Mutating a nanobody against thiamine diphosphokinase

The target is thiamine diphosphokinase from Bacillaceae: MIIHLIGAGPKSNTLQMIRKSGSESTIIGVDNGAAYLMEEDIHPDAVFGDFDSLSKADLAELKRKVPNVFIFPPEKDYTDLELALEWAISKQPEKIFIHCVTGKRLDHEYGSISLLVKYRKHSIPIYIIDEHNEIYVIGEGTHQIKKQDQFKYISFFSLGTDIENLTLKGFKYPLTNHHLELGSSLCVSNELDDSVGSISFSSGIALVIRSKD

The starting binder is a nanobody, numbered sequentially along its chain: QVQLVESGGGSVQAGGSLRLSCAASGRTFRSYSMAWFRQAPGKERENVAVISVTGGITYYAESVKGRFTISRDNAKNTVYLQMNSLKPEDTAVYYCAAGEVFYGPYLTPENVLYWGQGTQVTVSS

Co-folded model of the target and the binder:
């Protein structure tokens, strides 16, 4: 089962991916992301938000059409996206895609990326995607990275701390047991040479961004 | 279905500590957010603390912030409430609760899926 979370940032063309993924998908609208799904005639399995802009009649209709409606006040300690992500993880999916959280306010983008860091240890791959990017985080260990034809570039950044003993194999710009300082741009715009590359490190958190022009 | 059994209640002097435990049985514990509620005589049942499925989200009632800590051990199917610096006002029956997604401060007794039987906590001055 694959879960798609649709946030309230700029609408993304990646929503087409939901129509192509078949019957094994669970679809969650977050705040205005629920409206994006309706514009695309995509029926959500759950919605999260305050929905205070809806009339009583529209809210009743939403509750009738959507199996799981979760309503929160706008002033709270946790974003609706984080609450939705917690619910998604509880369903034990194969993976989670987060759409419509990039492209305008950088503070919302950074907040969304920060959730990848917070929830990285649950053995469920979580990706933020938009038209040009696939974003995820990885912890220490060895990870295989398959070439994806749509993304020419792959970049690696340290998050929060340095990355120790960074080894990149199967990339245009390889590294062996390199110490990657926090803030380093050394690993920006790498490329896979092989159909599968590997990244390994003994300590730290890596932000991975696959991208295209 | 989930069955919840509380333990660790009792009597303690003001300023003391107690640790409540709630053992879950039946279905998968890892699918639920967990909470503690309490009900003093003559009062409505109130939310005390909530912990999400992953532990990434917690909530505490204002009256217990800094004194109480909720935690969970998913390997043991158990949720805990560590209660420190106890006051006579903390005297109540404490209930373990389970649900799909708890709303933290917006959780009401009507949104809970499963309740425990409760355990008495008495704090004497």
């Amino acid at each position: 089962m694959i879960i798609h979370l649709i946030g309230a940032g700029p609408k993304s063309n990646t929503l087409q991916m939901i129509r192509k993924s078949g019957s094994e998908s669970t679809i969650i609208g977050v705040d205005n992301g629920a409206a994006y799904l309706m514009e695309e005639d995509i029926h959500p399995d759950a919605v999260f938000g305050d929905f205070d802009s809806l009339s009583k009649a529209d809210l009743a209709e939403l509750k009738r059409k959507v199996p799981n409606v979760f309503i929160f006040p706008p002033e709270k300690d946790y974003t609706d996206l984080e609450l939705a992500l917690e619910w998604a993880i509880s369903k034990q999916p194969e993976k989670i895609f987060i759409h419509c959280v990039t492209g305008k306010r950088l503070d919302h983008e950074y907040g969304s990326i920060s959730l990848l860091v917070k929830y990285r240890k649950h053995s469920i791959p979580i990706y933020i995607i938009d038209e040009h990017n696939e974003i995820y985080v990885i912890g220490e260990g060895t990870h295989q990275i398959k070439k994806q034809d749509q993304f020419k570039y792959i970049s690696f950044f340290s998050l929060g701390t340095d990355i120790e003993n960074l080894t990149l194999k199967g990339f245009k710009y390889p590294l062996t047991n390199h110490h990657l300082e926090l803030g380093s741009s050394l690993c920006v715009s790498n490329e896979l040479d092989d159909s599968v590359g590997s990244i390994s490190f003994s300590s730290g958190i890596a932000l991975v961004i696959r991208s295209k022009d | 279905q989930v069955q919840l059994v509380e333990s660790g209640g009792g009597s303690v002097q003001a300023g003391g500590s107690l640790r409540l435990s709630c053992a879950a049985s039946g279905r998968t514990f890892r699918s639920y957010s967990m909470a503690w509620f309490r009900q003093a005589p003559g009062k409505e049942r109130e939310n005390v603390a909530v912990i999400s499925v992953t532990g990434g989200i917690t909530y505490y009632a204002e009256s217990v912030k800094g004194r109480f800590t909720i935690s969970r051990d998913n390997a043991k199917n158990t949720v805990y409430l560590q209660m420190n610096s106890l006051k006579p006002e903390d005297t109540a029956v404490y209930y373990c609760a389970a649900g799909e997604v708890f709303y933290g401060p917006y959780l009401t007794p009507e949104n809970v899926l499963y309740w425990g039987q409760g355990t008495q906590v008495t704090v004497s001055s």

Every structure and outcome here is a computed prediction, not a laboratory measurement.

The binder bearing G to S at position 56, in CDR2, is predicted to stick to the target better than the starting design. The glycine offers only a backbone hydrogen bond to target K118. Serine keeps that bond and also rests against target Y119, so a small side chain probably fills unused space. Elsewhere, binder V101 picks up target F48, while binder I57 lets go of target Y78. This variant becomes the current lead.

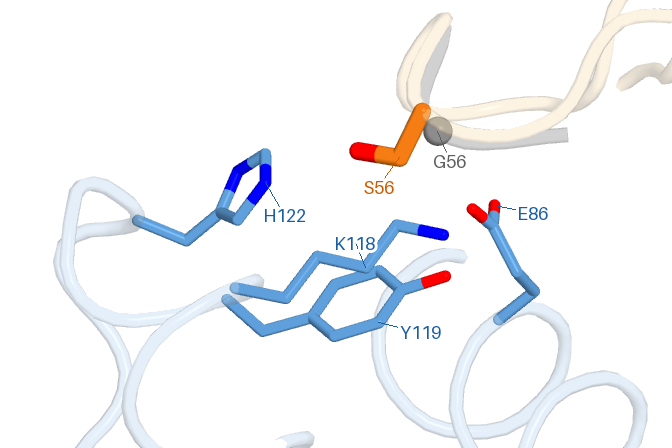
G to S at position 56 near target E86, K118, Y119 and H122, with the old residue gray, the new one orange and the target's residues blue. Each close-up shows one of several predicted models, with close polar atoms joined by dashes; the description keeps to bonds found in a majority of the models.

Predicted affinity following Y to E at position 106, in CDR3, turns out far lower. The tyrosine lies against target P73, a common pairing of aromatic ring and proline. With glutamate, the binder has no reliably modelled placement, so there are no new contacts to show what causes the drop. The lead keeps Y106.

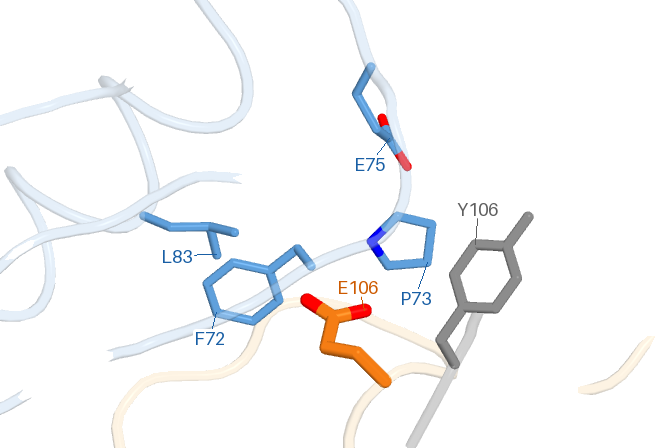
Y to E at position 106, laid onto the earlier design's pose, with target F72, P73, E75 and L83.

When R to S at position 30, in CDR1, is introduced into the current lead, modelled binding holds about steady. Both side chains only graze target Q92, which suggests that the arginine's length and charge contribute little. The mutation is not kept.

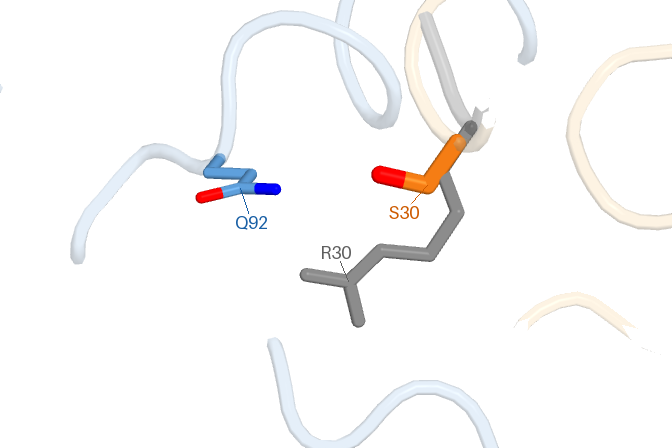
R to S at position 30, with target Q92.

The variant with T to I at position 54, in CDR2, is expected to hold the target less well than the current lead. Threonine nestles among target E86, I89, Y119 and H122, and bonds to E86 through both its backbone and its hydroxyl. Isoleucine keeps the packing and the backbone bond and adds target S90, but it has no hydroxyl. A hydrogen bond from binder E100 to target W87 also disappears. The extra nonpolar contact apparently cannot make up for the lost bonds, and T54 stays.

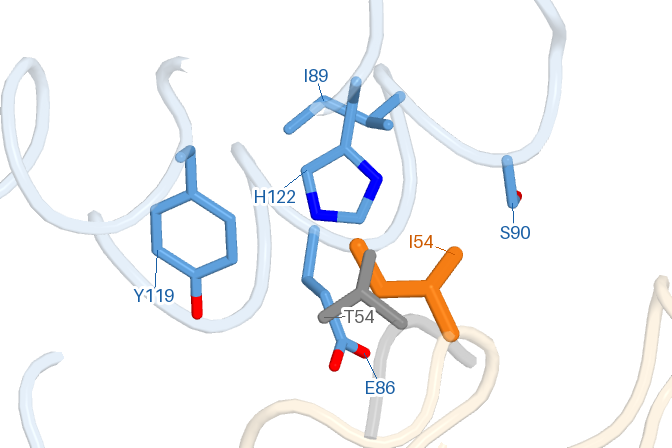
T to I at position 54, with target E86, I89, S90, Y119 and H122.

Computed affinity following Y to H at position 106 is essentially unchanged. Histidine still lies against target P73 and adds a hydrogen bond to target E75. The smaller ring seems an adequate substitute, but its new bond brings no net gain, and the lead stays as it is.

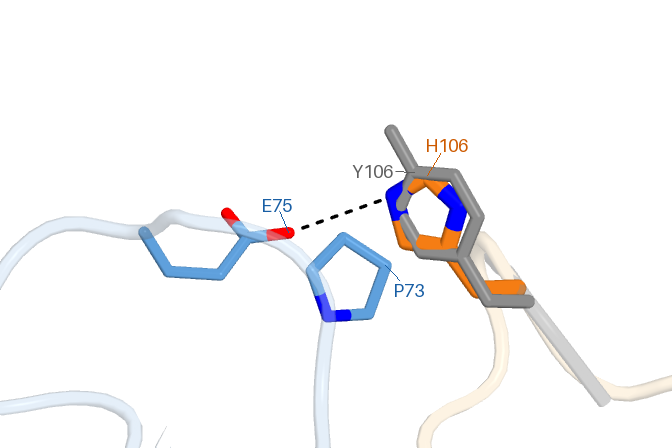
Y to H at position 106, with target P73 and E75.

With Y to I at position 106, predicted binding declines. Isoleucine leaves target P73 for F72. Binder Y103 gains contacts with target K76 and D77, while binder V53 loses a backbone hydrogen bond to target E86. The branched side chain may seat the binder differently, at a cost to CDR2. The mutation is dropped.

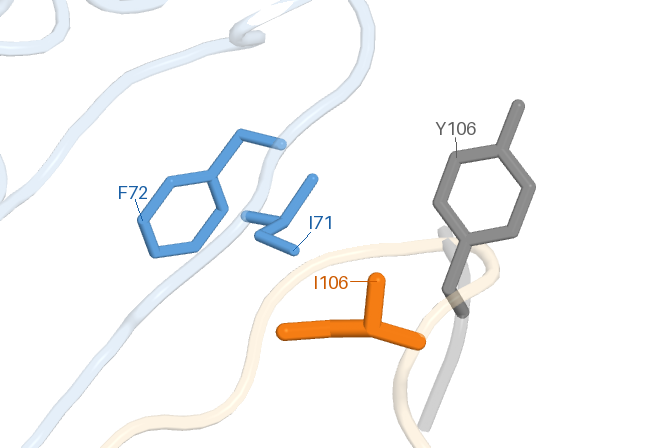
Y to I at position 106, with the old binder laid onto the new pose and target I71 and F72 drawn.

The binder carrying Y to K at position 106 is modelled as gripping more weakly than the current lead. The flexible lysine gives up target P73 and finds no lasting partner, even with the acidic target E75 nearby. Binder residues 57 to 59 gain contact with target Y78, but the V53 bond to target E86 and the V101 contact with target F48 are lost. Losing P73 may loosen the fit more widely, and Y106 stays.

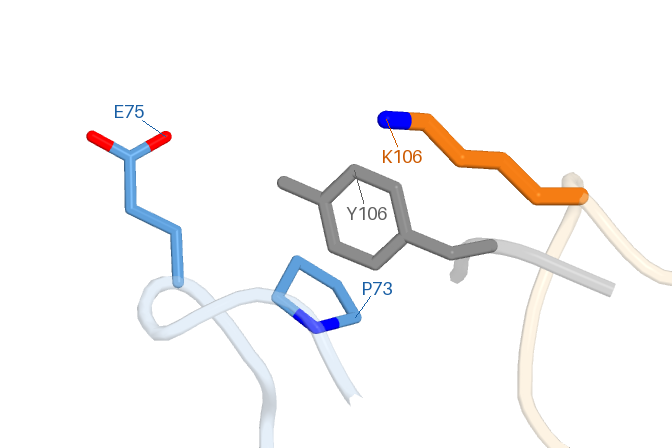
Y to K at position 106, with target P73 and E75.

Affinity after Y to H at position 103, in CDR3, is predicted to be lower. In the current lead, the tyrosine reaches across target F72, P73, E75 and L83 and hydrogen-bonds to E75. Histidine merely brushes F72, and binder S56 loses its bond to target K118. The smaller, more polar ring probably covers too little of this surface, and it is not carried forward.

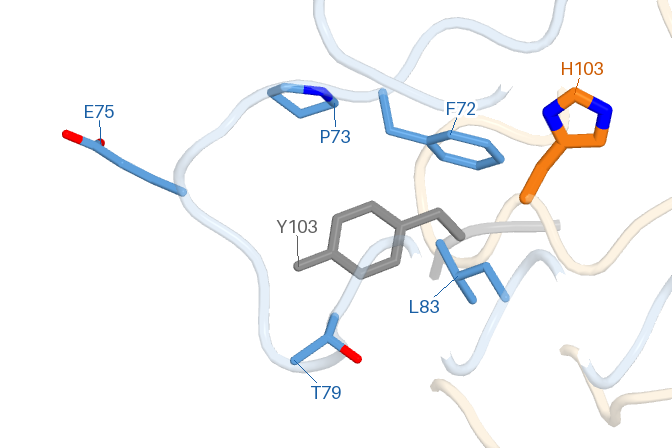
Y to H at position 103, with target F72, P73, E75, T79 and L83.

When S to I at position 56 enters the current lead, computed binding declines sharply. The serine sits against target Y119 with its backbone bonded to K118, whereas the isoleucine variant settles into no dependable arrangement on the target. Since glycine and serine both fit, a bulky branched residue may crowd the site or strain the CDR2 turn. S56 stays.

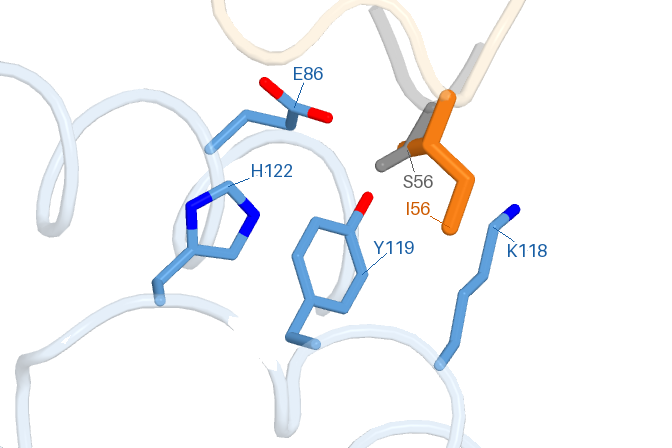
S to I at position 56, laid onto the earlier design's pose, with target E86, K118, Y119 and H122.

The binder bearing S to R at position 31, in CDR1, is expected to stick about as well as the current lead. Serine only skims target S90, while arginine brings its positive charge close to target K91. Any repulsion may be softened by water, or offset as binder I57 meets target Y78 and binder Y103 meets target K76. The mutation is not kept.

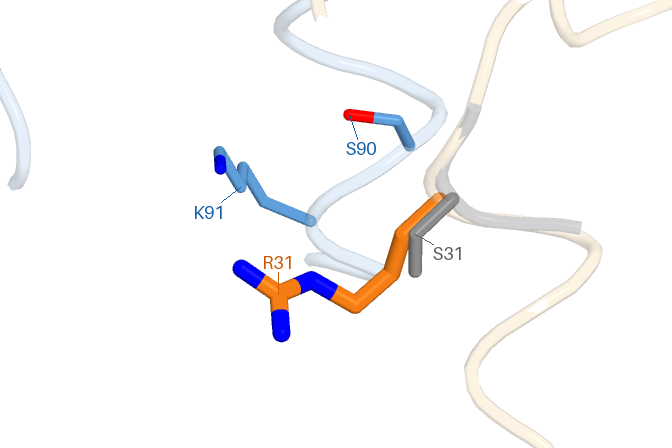
S to R at position 31, with target S90 and K91.

Modelled affinity following E to F at position 100, in CDR3, turns out much lower. The glutamate accepts a hydrogen bond from target W87, which phenylalanine cannot replace, and the variant has no trustworthy binding position. Although target F70 and W87 are aromatic, this spot seems to call for a polar partner. E100 stays.

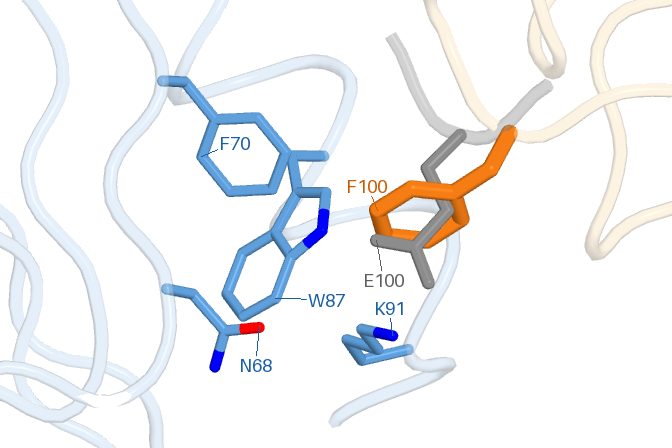
E to F at position 100, with target N68, F70, W87 and K91.

With E to I at position 100, predicted binding falls steeply. The hydrogen-bonding group facing target W87 is again removed, and the placement of the binder is again uncertain. Aromatic and aliphatic replacements fare alike, which points to the missing carboxylate more than to a particular shape. The lead is unchanged.

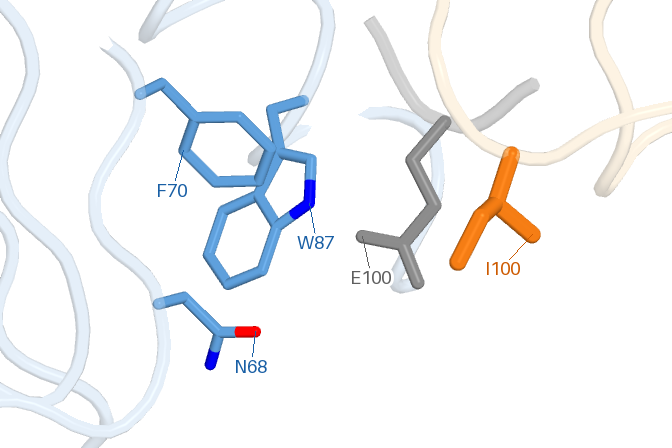
E to I at position 100, with target N68, F70 and W87.

The variant with V to L at position 101, in CDR3, is computed to bind less tightly than the current lead. Valine fits into a hydrophobic patch made of target F48, F70, F72, L83 and W87. Leucine keeps no consistent hold there, although binder F102 now reaches F48. The bonds from binder V53 to target E86 and from binder E100 to target W87 also go. The patch likely suits valine's compact shape better than a longer side chain, and V101 stays.

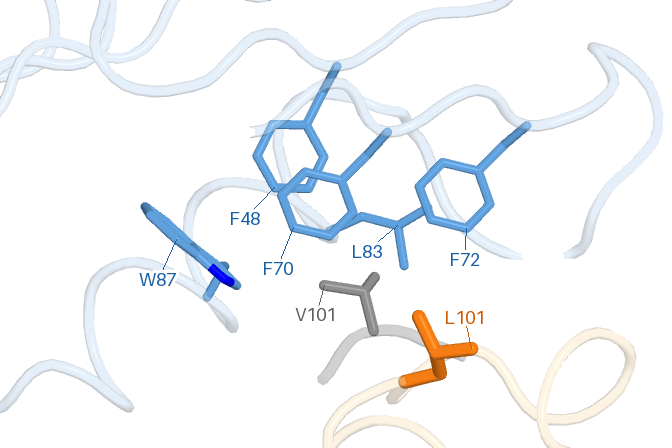
V to L at position 101, with target F48, F70, F72, L83 and W87.

Predicted affinity following I to L at position 57, in CDR2, turns out higher. Both residues lie against target E82 and E86, but leucine also reaches target Y78, as do binder F102 and the backbone of binder T58, through a hydrogen bond. Binder E100 gains target F70, while the S56 bond to target K118 and the V101 contact with target F72 are lost. Moving the branch point outward seems to let the binder engage Y78 without giving up its hold on E86 and W87. This variant becomes the current lead.

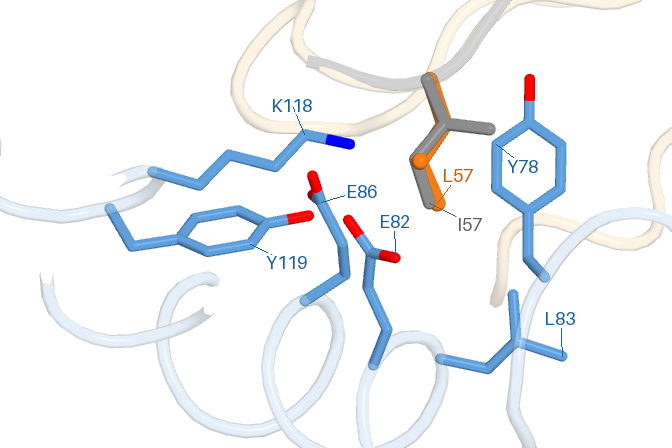
I to L at position 57, with target Y78, E82, L83, E86, K118 and Y119.

When R to S at position 30 and Y to E at position 106 are introduced together, modelled binding stays about level. Residue 30 remains marginal, with serine just reaching target Q92, and glutamate lies against target P73 as tyrosine does. The same glutamate was very costly in the earlier lead. L57 may steady the complex enough to tolerate it, though the contacts do not settle this and position 30 also differs. The pair is not kept.

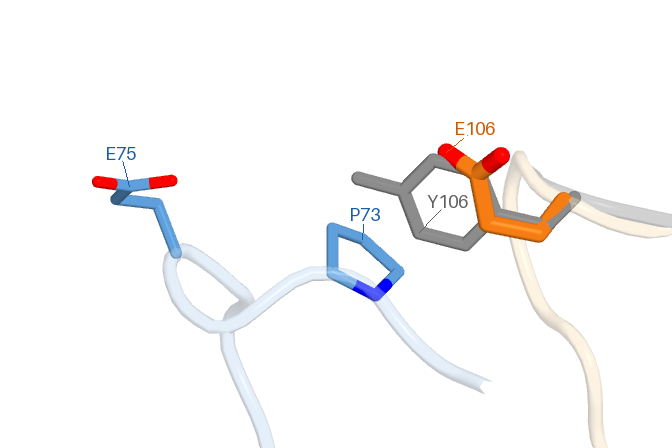
Y to E at position 106, with target P73 and E75.

The binder bearing Y to W at position 103 and Y to E at position 106 is predicted to stick better than the current lead. In that lead, Y103 meets only target F72, whereas tryptophan spans both F70 and F72. Glutamate preserves the contact with target P73. Broader aromatic packing is a plausible reason for the gain, but tryptophan is not tested alone, so the credit belongs to the pair. Both mutations are carried into the new lead.

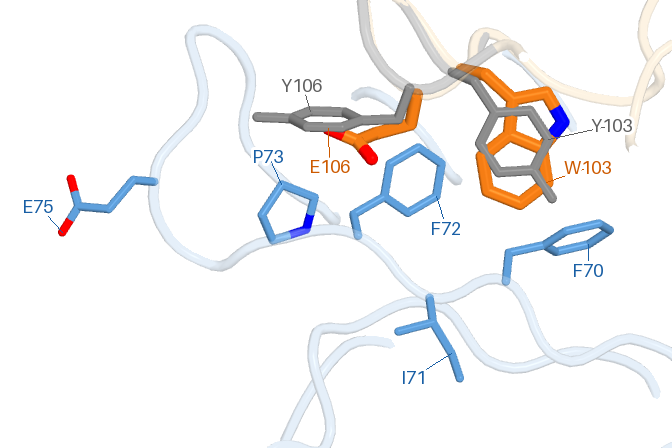
Y to W at position 103 and Y to E at position 106, with target F70, I71, F72, P73 and E75.

Computed affinity following R to K at position 30 is about the same. Lysine, like arginine, makes only glancing contact with target S90 and Q92, as befits a position at the rim of the interface. R30 stays.

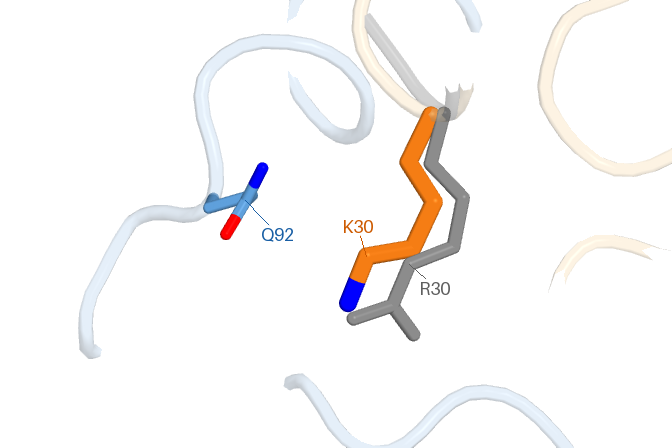
R to K at position 30, with target Q92.

The best design overall carries G to S at position 56, I to L at position 57, Y to W at position 103 and Y to E at position 106. It is predicted to bind far better than the starting design, with a confidently modelled interface. Its sequence is: QVQLVESGGGSVQAGGSLRLSCAASGRTFRSYSMAWFRQAPGKERENVAVISVTGSLTYYAESVKGRFTISRDNAKNTVYLQMNSLKPEDTAVYYCAAGEVFWGPELTPENVLYWGQGTQVTVSS

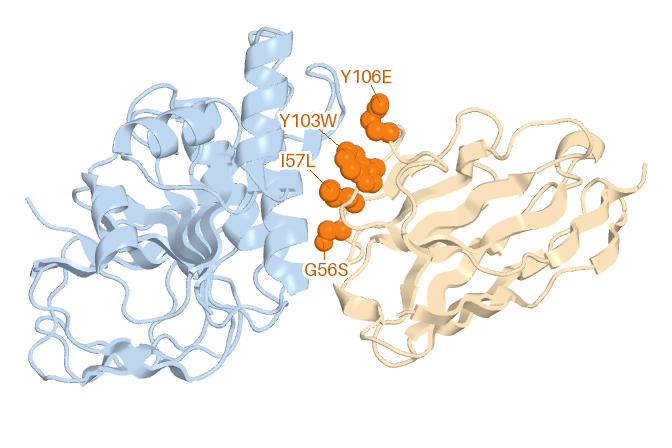
The whole final complex, with the target pale blue, the binder pale orange and the side chains that differ from the start shown as orange spheres.

Against this target, the predictions favor a CDR2 anchored on the helix carrying target E86. Binder S52, the V53 backbone and T54 all hydrogen-bond to that glutamate, and the hydroxyl at position 54 appears worth more than added hydrophobic bulk. Position 56 does best with a small serine against target Y119, and position 57 with a leucine that reaches target Y78, alongside binder T58 and F102.

In CDR3, they favor glutamate at position 100, which bonds to target W87 and, in the best design, forms a salt bridge with target K91. The target's aromatic patch suits a compact valine at position 101, against F48, F70 and W87, and a large ring at position 103, over F70 and F72. Position 106 tends to fare best when it stays on target P73, with tyrosine or histidine, while glutamate is tolerated only in the variants that carry L57. The CDR1 mutations tried at positions 30 and 31 make little difference. The predictions argue against isoleucine at 54 or 56, hydrophobic residues at 100, leucine at 101, histidine at 103, and isoleucine or lysine at 106.